The target is chorismate mutase from Bacillota: MITVGIRGAITVEKNTKECIFASTKELVSEIMKQNNLKEQDIASIIFTATPDLDAAFPAAAVREMGLNEAALLDAVEMNVKSSMPRVIRVLMHVNVKEGFKPKHIYLKEAVKLRSDMFCKK

The starting antibody Fv, with its heavy (H:) and light (L:) chains each numbered sequentially: VH: EVQLVQSGAEVKKPGESLKISCKGSGYDFTAYYIGWVRQMPGKGLEWMGIIFTSSGSTRYSPSFQGQVTISADKSISTAYLQWSSLKASDTAMYYCARNLGFGSDGDELIWGQGTMVTVSS VL: DIQMTQSPSTLSASVGDRVTITCRASQSIKNYLAWYQQRPGKAPKLLIYKASTLQSGVPSRFSGSGSGTEFTLTISSLQPDDFATYYCQHELVVNNPITFGQGTKVEIK

Folding the sequences together gives this model.
Amino acid sequence: MITVGIRGAITVEKNTKECIFASTKELVSEIMKQNNLKEQDIASIIFTATPDLDAAFPAAAVREMGLNEAALLDAVEMNVKSSMPRVIRVLMHVNVKEGFKPKHIYLKEAVKLRSDMFCKK
Amino acid sequence: EVQLVQSGAEVKKPGESLKISCKGSGYDFTAYYIGWVRQMPGKGLEWMGIIFTSSGSTRYSPSFQGQVTISADKSISTAYLQWSSLKASDTAMYYCARNLGFGSDGDELIWGQGTMVTVSS
Amino acid sequence: DIQMTQSPSTLSASVGDRVTITCRASQSIKNYLAWYQQRPGKAPKLLIYKASTLQSGVPSRFSGSGSGTEFTLTISSLQPDDFATYYCQHELVVNNPITFGQGTKVEIK
Repeated sequence: MITVGIRGAITVEKNTKECIFASTKELVSEIMKQNNLKEQDIASIIFTATPDLDAAFPAAAVREMGLNEAALLDAVEMNVKSSMPRVIRVLMHVNVKEGFKPKHIYLKEAVKLRSDMFCKK
Repeated sequence: EVQLVQSGAEVKKPGESLKISCKGSGYDFTAYYIGWVRQMPGKGLEWMGIIFTSSGSTRYSPSFQGQVTISADKSISTAYLQWSSLKASDTAMYYCARNLGFGSDGDELIWGQGTMVTVSS
Repeated sequence: DIQMTQSPSTLSASVGDRVTITCRASQSIKNYLAWYQQRPGKAPKLLIYKASTLQSGVPSRFSGSGSGTEFTLTISSLQPDDFATYYCQHELVVNNPITFGQGTKVEIK
């Protein structure tokens, strides 16, 4: 068994609890589906939201989905000039078999953040 | 007023195509998922799948994967359920529902009135 | 997939009776369970969510209990409006498709 990080991001239509929750649930469920994860595999999830998303905590959405065992943390994304607005990011740490190849998940406008290196693109 | 209004009853023959609709009004359509539920005559409820209305991403029950297509047009706040080739066994009542199943607050759950689909020679 | 099994399939009761309906999940769903009431020709109506939380507007004679794999819907004193079919549904969608129990029809004795 080894620990692997899985990344993801999604844009949120509006700064409302409902939109933040819908986008968070979509992103987390897709990460779990594409990586064939069970709740027991997940050690922790770190959420970041851009400062323009302050109507709700993404972690609360994940608890509604039934993920209660993993350690969850919400944070604000660094307020970098010209960064993409209304973005929720995920860093998920999982315990999986050796040879596991993570599938990183970028949805909606966040597909533009999938580049290999932050400094190149 | 918040509501889901479904298209009218349909009478079809085997082999014909069909697309039924579910229009949301009185709320932000992109902030909620739309699920579809089948109820065959005299039978129980069957979850068919959901659509994340802002992105268009879908998730199907294994029993319905490849059998139907769920879609949405967020510009007119409408979700769709469609068949390319109907079978007599598709005869059923079809409901759409807002936020069915993701552990949501019960006040966020809204059902459409149902669309009866009859498929017979 | 998580299978939801209800018992009994049909229940005959009189007004004023205490009615108990059981729902069993094939694996733990924690407290992520909802109960619905459906009258003929109508969409389902949510009664209980998160196993024991009463939906607003639902009479207090309805209650839910249980966690893990065993759940119970109780009607403390059956009323004429309560003759209907009841469904349980799991809400644990993380790894699993949503499934309903097969239903319990409550009929007048």

Every structure and binding outcome here comes from prediction, and none has been measured.

## Trial 1: H:Ser57

What happens with asparagine in place of H:Ser57? The design is predicted to bind far worse. This CDR-H2 serine hydrogen-bonds to Glu26 on a target helix. Asparagine can also donate a hydrogen bond, but the variant cannot be placed reliably on the target, and the contacts do not explain why. The starting design stays.

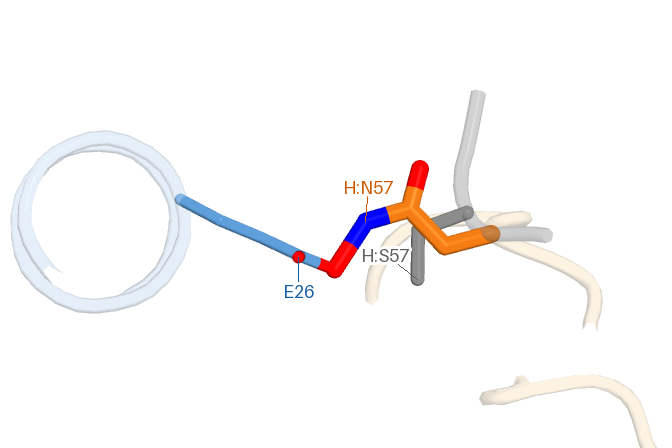
Asparagine in place of H:Ser57 beside target Glu26, with the old side chain gray, the new one orange and the target blue. Only one of the repeated predictions is pictured each time, with dashes for its possible hydrogen bonds; the text follows the consensus of the predictions, so the two can differ.

## Trial 2: H:Ser54, L:Leu92 and L:Val94

What about aspartate in place of H:Ser54, phenylalanine in place of L:Leu92 and leucine in place of L:Val94? Together they bring a large predicted loss and are dropped.

H:Ser54 hydrogen-bonds to target Lys108. In CDR-L3, L:Leu92 rests against target Gly66, and L:Val94 against target Met32, Met65 and Leu67. The variant has no dependable binding pose, so the loss cannot be assigned to the new charge or to either larger side chain.

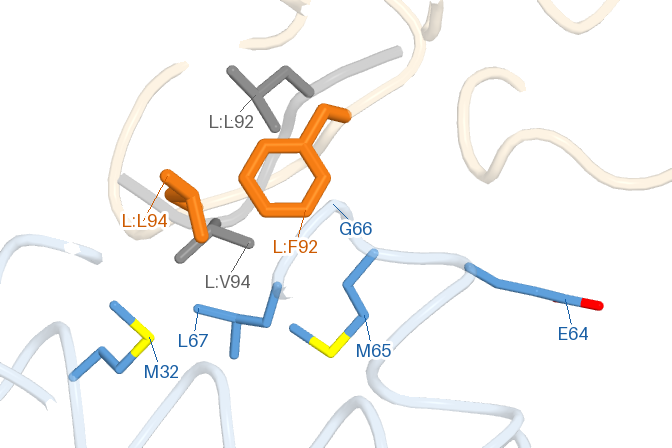
Leucine in place of L:Val94 and phenylalanine in place of L:Leu92, overlaid on the earlier pose near target Met32, Met65, Gly66 and Leu67.

## Trial 3: H:Ala31

How does isoleucine in place of H:Ala31 fare? Predicted affinity decreases sharply, so alanine stays. This CDR-H1 residue lies against Glu18 on a target helix, whereas the isoleucine variant finds no convincing fit. A plausible reading is that a spot suited to a methyl group has little room for a branched side chain.

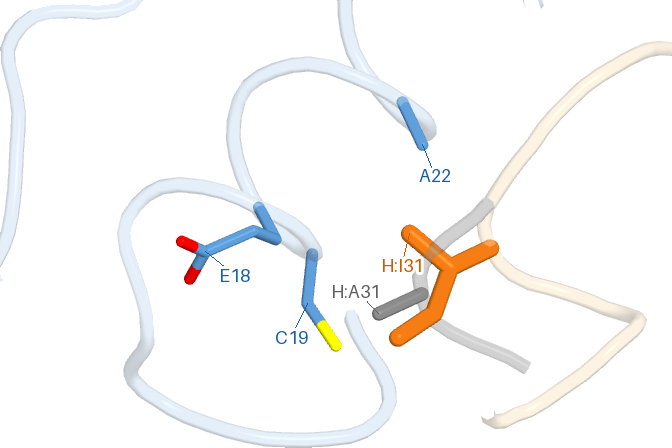
Isoleucine in place of H:Ala31, with target Glu18, Cys19 and Ala22.

## Trial 4: H:Gly103

What does serine in place of H:Gly103 do? It is computed to be strongly unfavorable and is not kept. The glycine, in CDR-H3, only grazes target Glu64, yet with serine the whole pose becomes uncertain. So faint a contact does not account for the result.

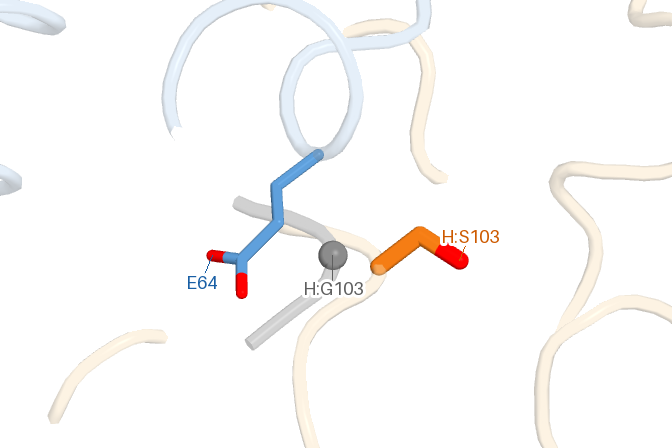
Serine in place of H:Gly103, near target Glu64.

## Trial 5: H:Ala31, H:Phe52 and H:Phe102

What comes of aspartate in place of H:Ala31, glutamate in place of H:Phe52 and tryptophan in place of H:Phe102? This combination is predicted to bind much worse and is set aside.

The original residues lie against target Glu18, Glu26 and Lys25, respectively, and H:Phe102 also hydrogen-bonds to that lysine through its backbone. No trustworthy new contacts emerge. Two edits put acids beside target acids, which suggests repulsion, although this trial cannot separate their effects from the tryptophan's.

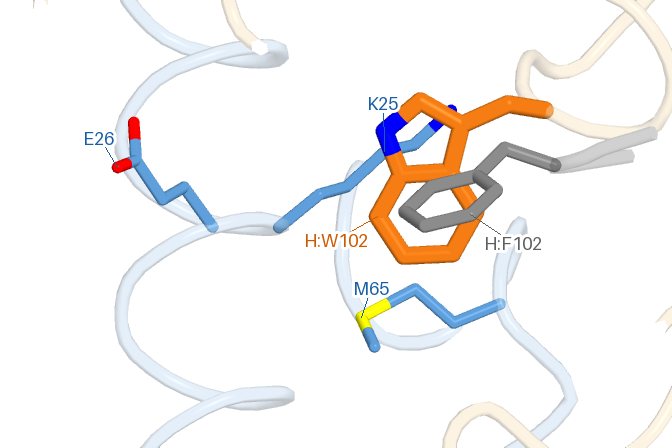
Tryptophan in place of H:Phe102, overlaid on the earlier pose with target Lys25, Glu26 and Met65.

## Trial 6: H:Thr30

How does the design respond to valine in place of H:Thr30? Predicted affinity increases, and this becomes the best design so far. The CDR-H1 threonine hardly reaches Glu13 in a target loop, while valine settles against it.

The two side chains are similar in shape, with valine carrying a methyl where threonine has a hydroxyl. That methyl may suit the nonpolar stretch of the glutamate, adding contact with almost no extra bulk.

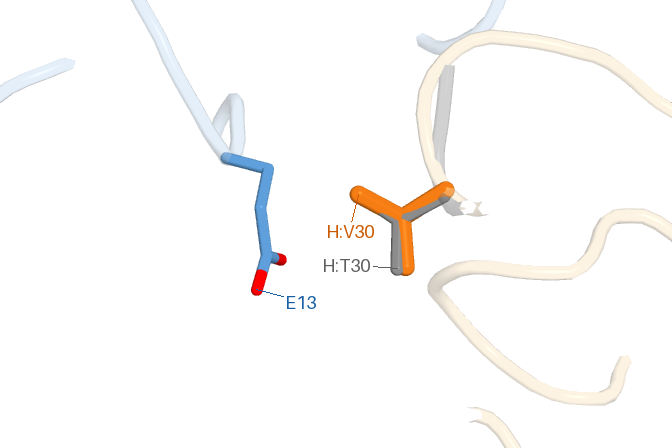
Valine in place of H:Thr30, beside target Glu13.

## Trial 7: H:Ser54, L:Leu92 and L:Val94

What follows from tyrosine in place of H:Ser54, glycine in place of L:Leu92 and alanine in place of L:Val94? The result is a large predicted loss, and none is kept.

In the best design so far, H:Ser54 hydrogen-bonds to both Glu13 and Lys108 of the target. Tyrosine may crowd that site, while the smaller light-chain residues may give up packing around target Met32, Met65, Gly66 and Leu67. With no reliable pose, either explanation remains possible.

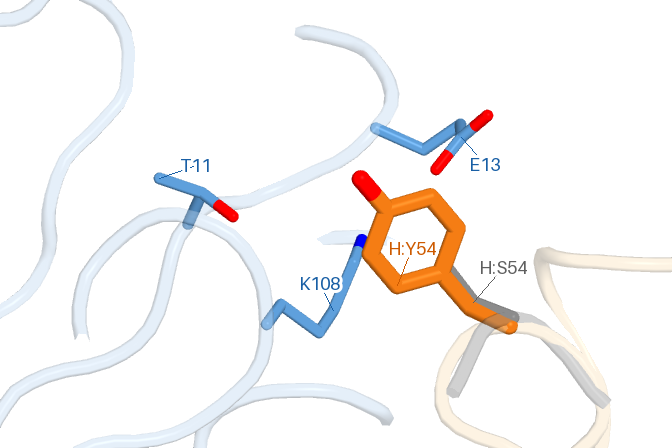
Tyrosine in place of H:Ser54, overlaid on the earlier pose with target Thr11, Glu13 and Lys108.

## Trial 8: H:Phe52

What does glutamate in place of H:Phe52 do alone? It is computed to be highly unfavorable, so phenylalanine stays. The ring in CDR-H2 lies against target Glu26, and the variant has no well-defined pose. The edit probably costs twice, removing a broad packing surface and bringing two negative charges together.

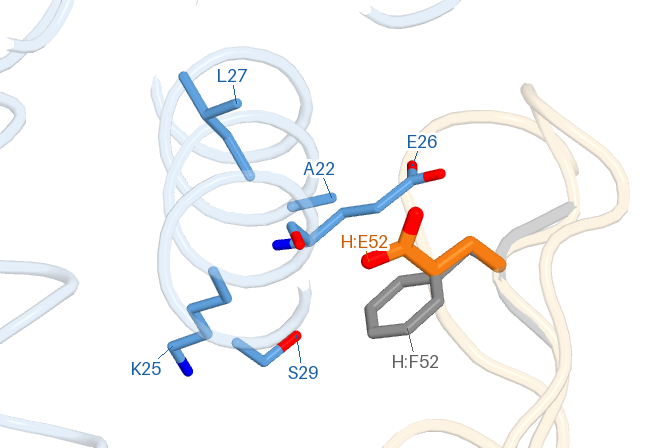
Glutamate in place of H:Phe52, overlaid on the earlier pose with target Ala22, Lys25, Glu26 and Ser29.

## Trial 9: H:Ser55

And arginine in place of H:Ser55? Predicted affinity decreases steeply, and the edit is discarded. This CDR-H2 serine hydrogen-bonds to target Glu26 and sits against target Lys108. Arginine could in principle pair with the glutamate, but no credible complex results. It may be too long for the site, or its charge may come too near the lysine.

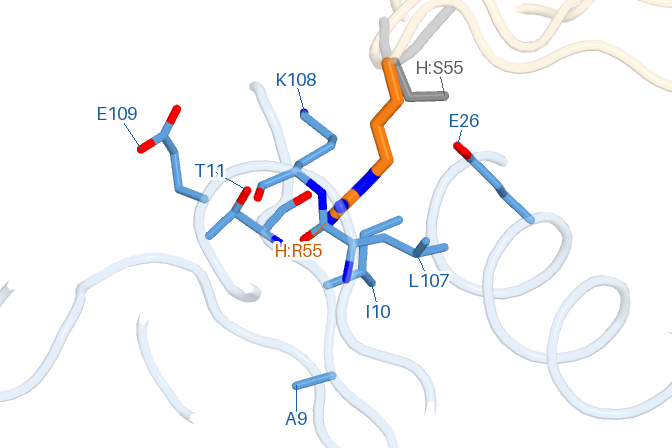
Arginine in place of H:Ser55, overlaid on the earlier pose near target Glu26, Leu107 and Lys108.

## Trial 10: H:Phe52, H:Arg59 and L:Glu91

What is the effect of methionine in place of H:Phe52, glutamine in place of H:Arg59 and arginine in place of L:Glu91? The variant is predicted to bind far worse and goes no further.

Beforehand, H:Phe52 leans on target Glu26, H:Arg59 skims target Ser29 and Lys33, and L:Glu91 just reaches target Met65. Afterward, the pose is too uncertain to read. Losing a ring, removing one charge and reversing another could each contribute.

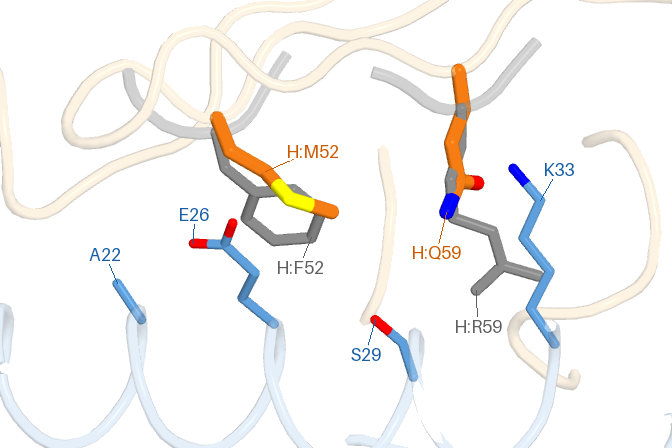
Glutamine in place of H:Arg59 and methionine in place of H:Phe52, with target Ala22, Glu26, Ser29 and Lys33.

## Trial 11: H:Ser54

What happens with glycine in place of H:Ser54? A large predicted loss follows, and serine stays. Glycine lacks the hydroxyl that bonds to target Glu13 and Lys108, and the variant has no clear placement. Because glycine cannot crowd anything, the missing hydrogen bonds are a likely cause, perhaps along with a floppier CDR-H2.

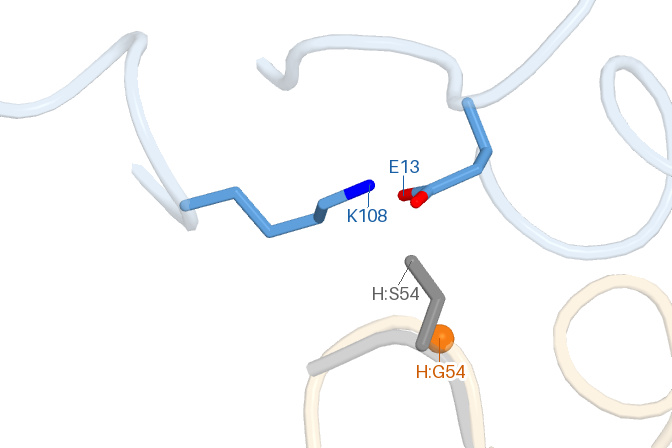
Glycine in place of H:Ser54, overlaid on the earlier pose with target Glu13 and Lys108.

## Trial 12: H:Ser54

How about leucine in place of H:Ser54? This too is computed to be strongly unfavorable and is dropped. Leucine offers no side-chain hydrogen bonds to target Glu13 or Lys108, and again the pose is unreliable. Taken with glycine, it suggests that this site calls for a small polar group between the target's two charges.

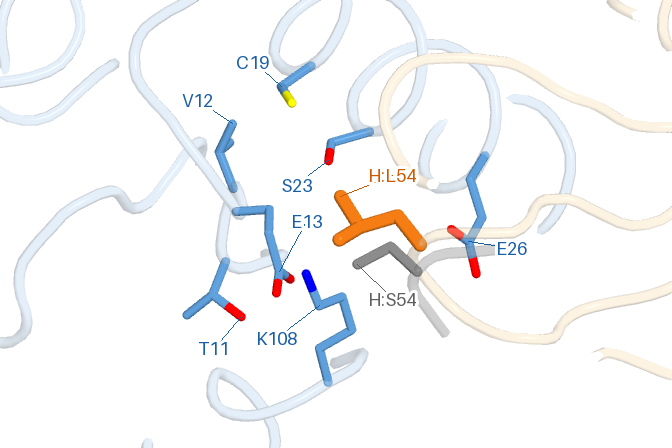
Leucine in place of H:Ser54, overlaid on the earlier pose near target Glu13, Glu26 and Lys108.

## Trial 13: L:Leu92

What does phenylalanine in place of L:Leu92 do by itself? Predicted affinity is about unchanged, so the best design so far keeps leucine. Both side chains rest on Gly66 in a target loop. Glycine offers only backbone to lean on, and apparently either hydrophobic residue covers it about equally well.

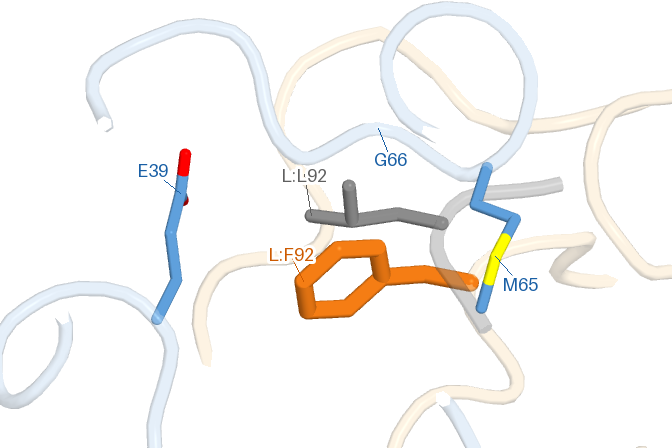
Phenylalanine in place of L:Leu92, with target Glu39, Met65 and Gly66.

## Trial 14: H:Ser57

How does asparagine in place of H:Ser57 fare in the design carrying H:Val30? It is predicted to bind better and becomes the best design so far. Asparagine keeps the hydrogen bond to target Glu26, and elsewhere L:Asn95 gains contact with target Met32.

The same edit brings a large predicted loss in trial 1, where the only difference is threonine at H:30. The contacts do not explain the reversal, but it shows that an edit's predicted effect can depend on the rest of the sequence.

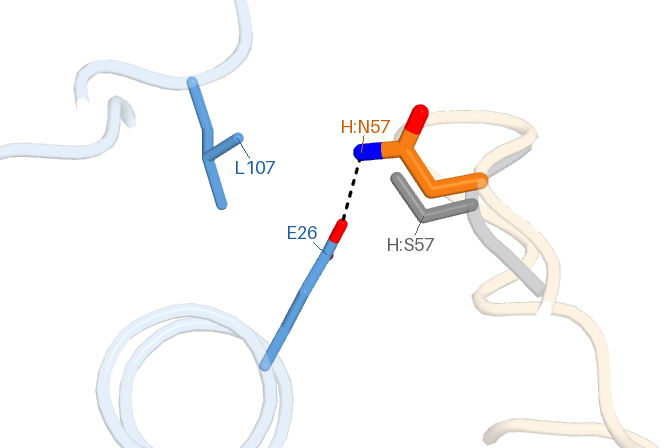
Asparagine in place of H:Ser57, with target Glu26 and Leu107.

## Trial 15: H:Ala31, H:Gly103 and L:Val94

What comes of isoleucine in place of H:Ala31, phenylalanine in place of H:Gly103 and alanine in place of L:Val94? Predicted affinity decreases greatly, and the set is dropped.

Before the edits, H:Ala31 meets target Glu18, H:Gly103 brushes target Glu64, and L:Val94 sits against target Met32 and Met65. The variant yields no dependable complex. Isoleucine is a suspect given trial 3, although shrinking L:Val94 may also cost hydrophobic contact.

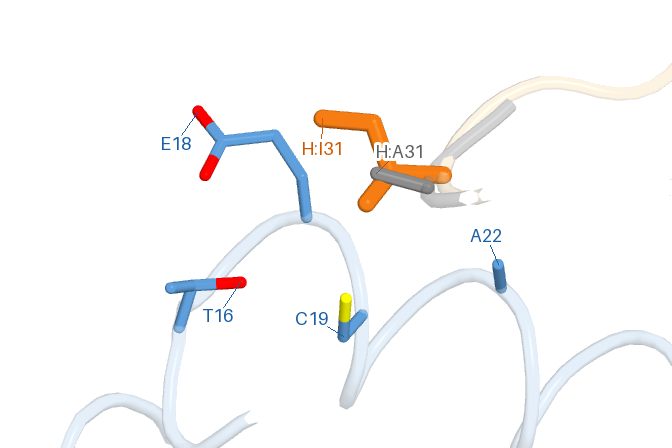
Isoleucine in place of H:Ala31, with target Thr16, Glu18, Cys19 and Ala22.

## Trial 16: H:Tyr33, H:Gly103 and L:Val94

What about phenylalanine in place of H:Tyr33, phenylalanine in place of H:Gly103 and leucine in place of L:Val94? Together they give a predicted gain, and all are kept.

H:Tyr33, which hydrogen-bonds to target Lys25 in the starting design, has no consistent contact by this stage, whereas H:Phe33 lies against target Ala22 and Lys25. L:Leu94 keeps valine's contacts with target Met32 and Met65 and also reaches Leu67, a contact valine has lost since the earlier designs. H:Phe103 makes no lasting contact, where glycine grazed target Glu64.

Elsewhere, H:Ser104 gains a hydrogen bond to target Glu64, and H:Arg59 gains one to the backbone of target Ser29. Against that, H:Phe102 leaves target Met65, L:Tyr32 loses its bond to the backbone of target Arg63, and H:Lys74 approaches the like-charged target Lys108. Better nonpolar packing is a reasonable explanation for the net result, but no single edit can take the credit.

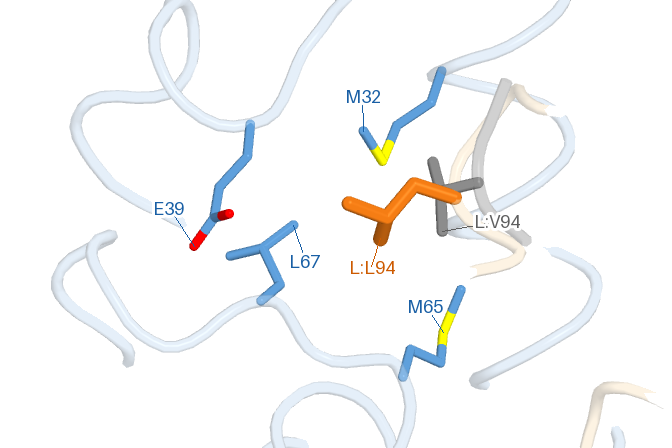
Leucine in place of L:Val94, with target Met32, Glu39, Met65 and Leu67.

## The resulting design and the target's preferences

The best design overall comes from trial 16: VH: EVQLVQSGAEVKKPGESLKISCKGSGYDFVAYFIGWVRQMPGKGLEWMGIIFTSSGNTRYSPSFQGQVTISADKSISTAYLQWSSLKASDTAMYYCARNLGFFSDGDELIWGQGTMVTVSS VL: DIQMTQSPSTLSASVGDRVTITCRASQSIKNYLAWYQQRPGKAPKLLIYKASTLQSGVPSRFSGSGSGTEFTLTISSLQPDDFATYYCQHELVLNNPITFGQGTKVEIK

It carries H:Val30, H:Phe33, H:Asn57, H:Phe103 and L:Leu94. It is predicted to bind far better than the starting design, with a confidently modelled interface.

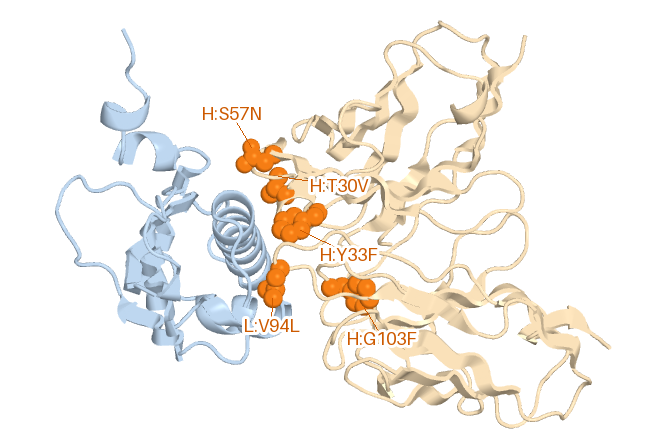
The whole final complex, with the target pale blue, the binder pale orange and the side chains that differ from the start as orange spheres.

The predictions favor compact, neutral hydrogen-bonding residues in CDR-H2: serine at H:54 for target Glu13 and Lys108, and serine at H:55 and asparagine at H:57 for target Glu26. The asparagine is favored only in designs that also carry H:Val30.

Around these, they favor nonpolar side chains of fitting size. Valine at H:30 meets target Glu13, alanine at H:31 meets target Glu18, and phenylalanines at H:33, H:52 and H:102 cover the target helix at Ala22, Lys25 and Glu26. Leucine at L:94, accepted as part of a combination, covers the target's Met32, Met65 and Leu67 patch. Salt bridges, untested by any edit, join H:Asp28 to target Lys14, H:Lys74 to target Glu13 and L:Lys30 to target Glu39. In the final model, H:Arg59 also pairs with target Glu30.

The predictions argue against losing the hydroxyl at H:54, adding branched bulk at H:31, placing an acid at H:52 or arginine at H:55, and introducing serine at H:103. Although this face of the target is rich in charged residues, every predicted gain comes from uncharged side chains.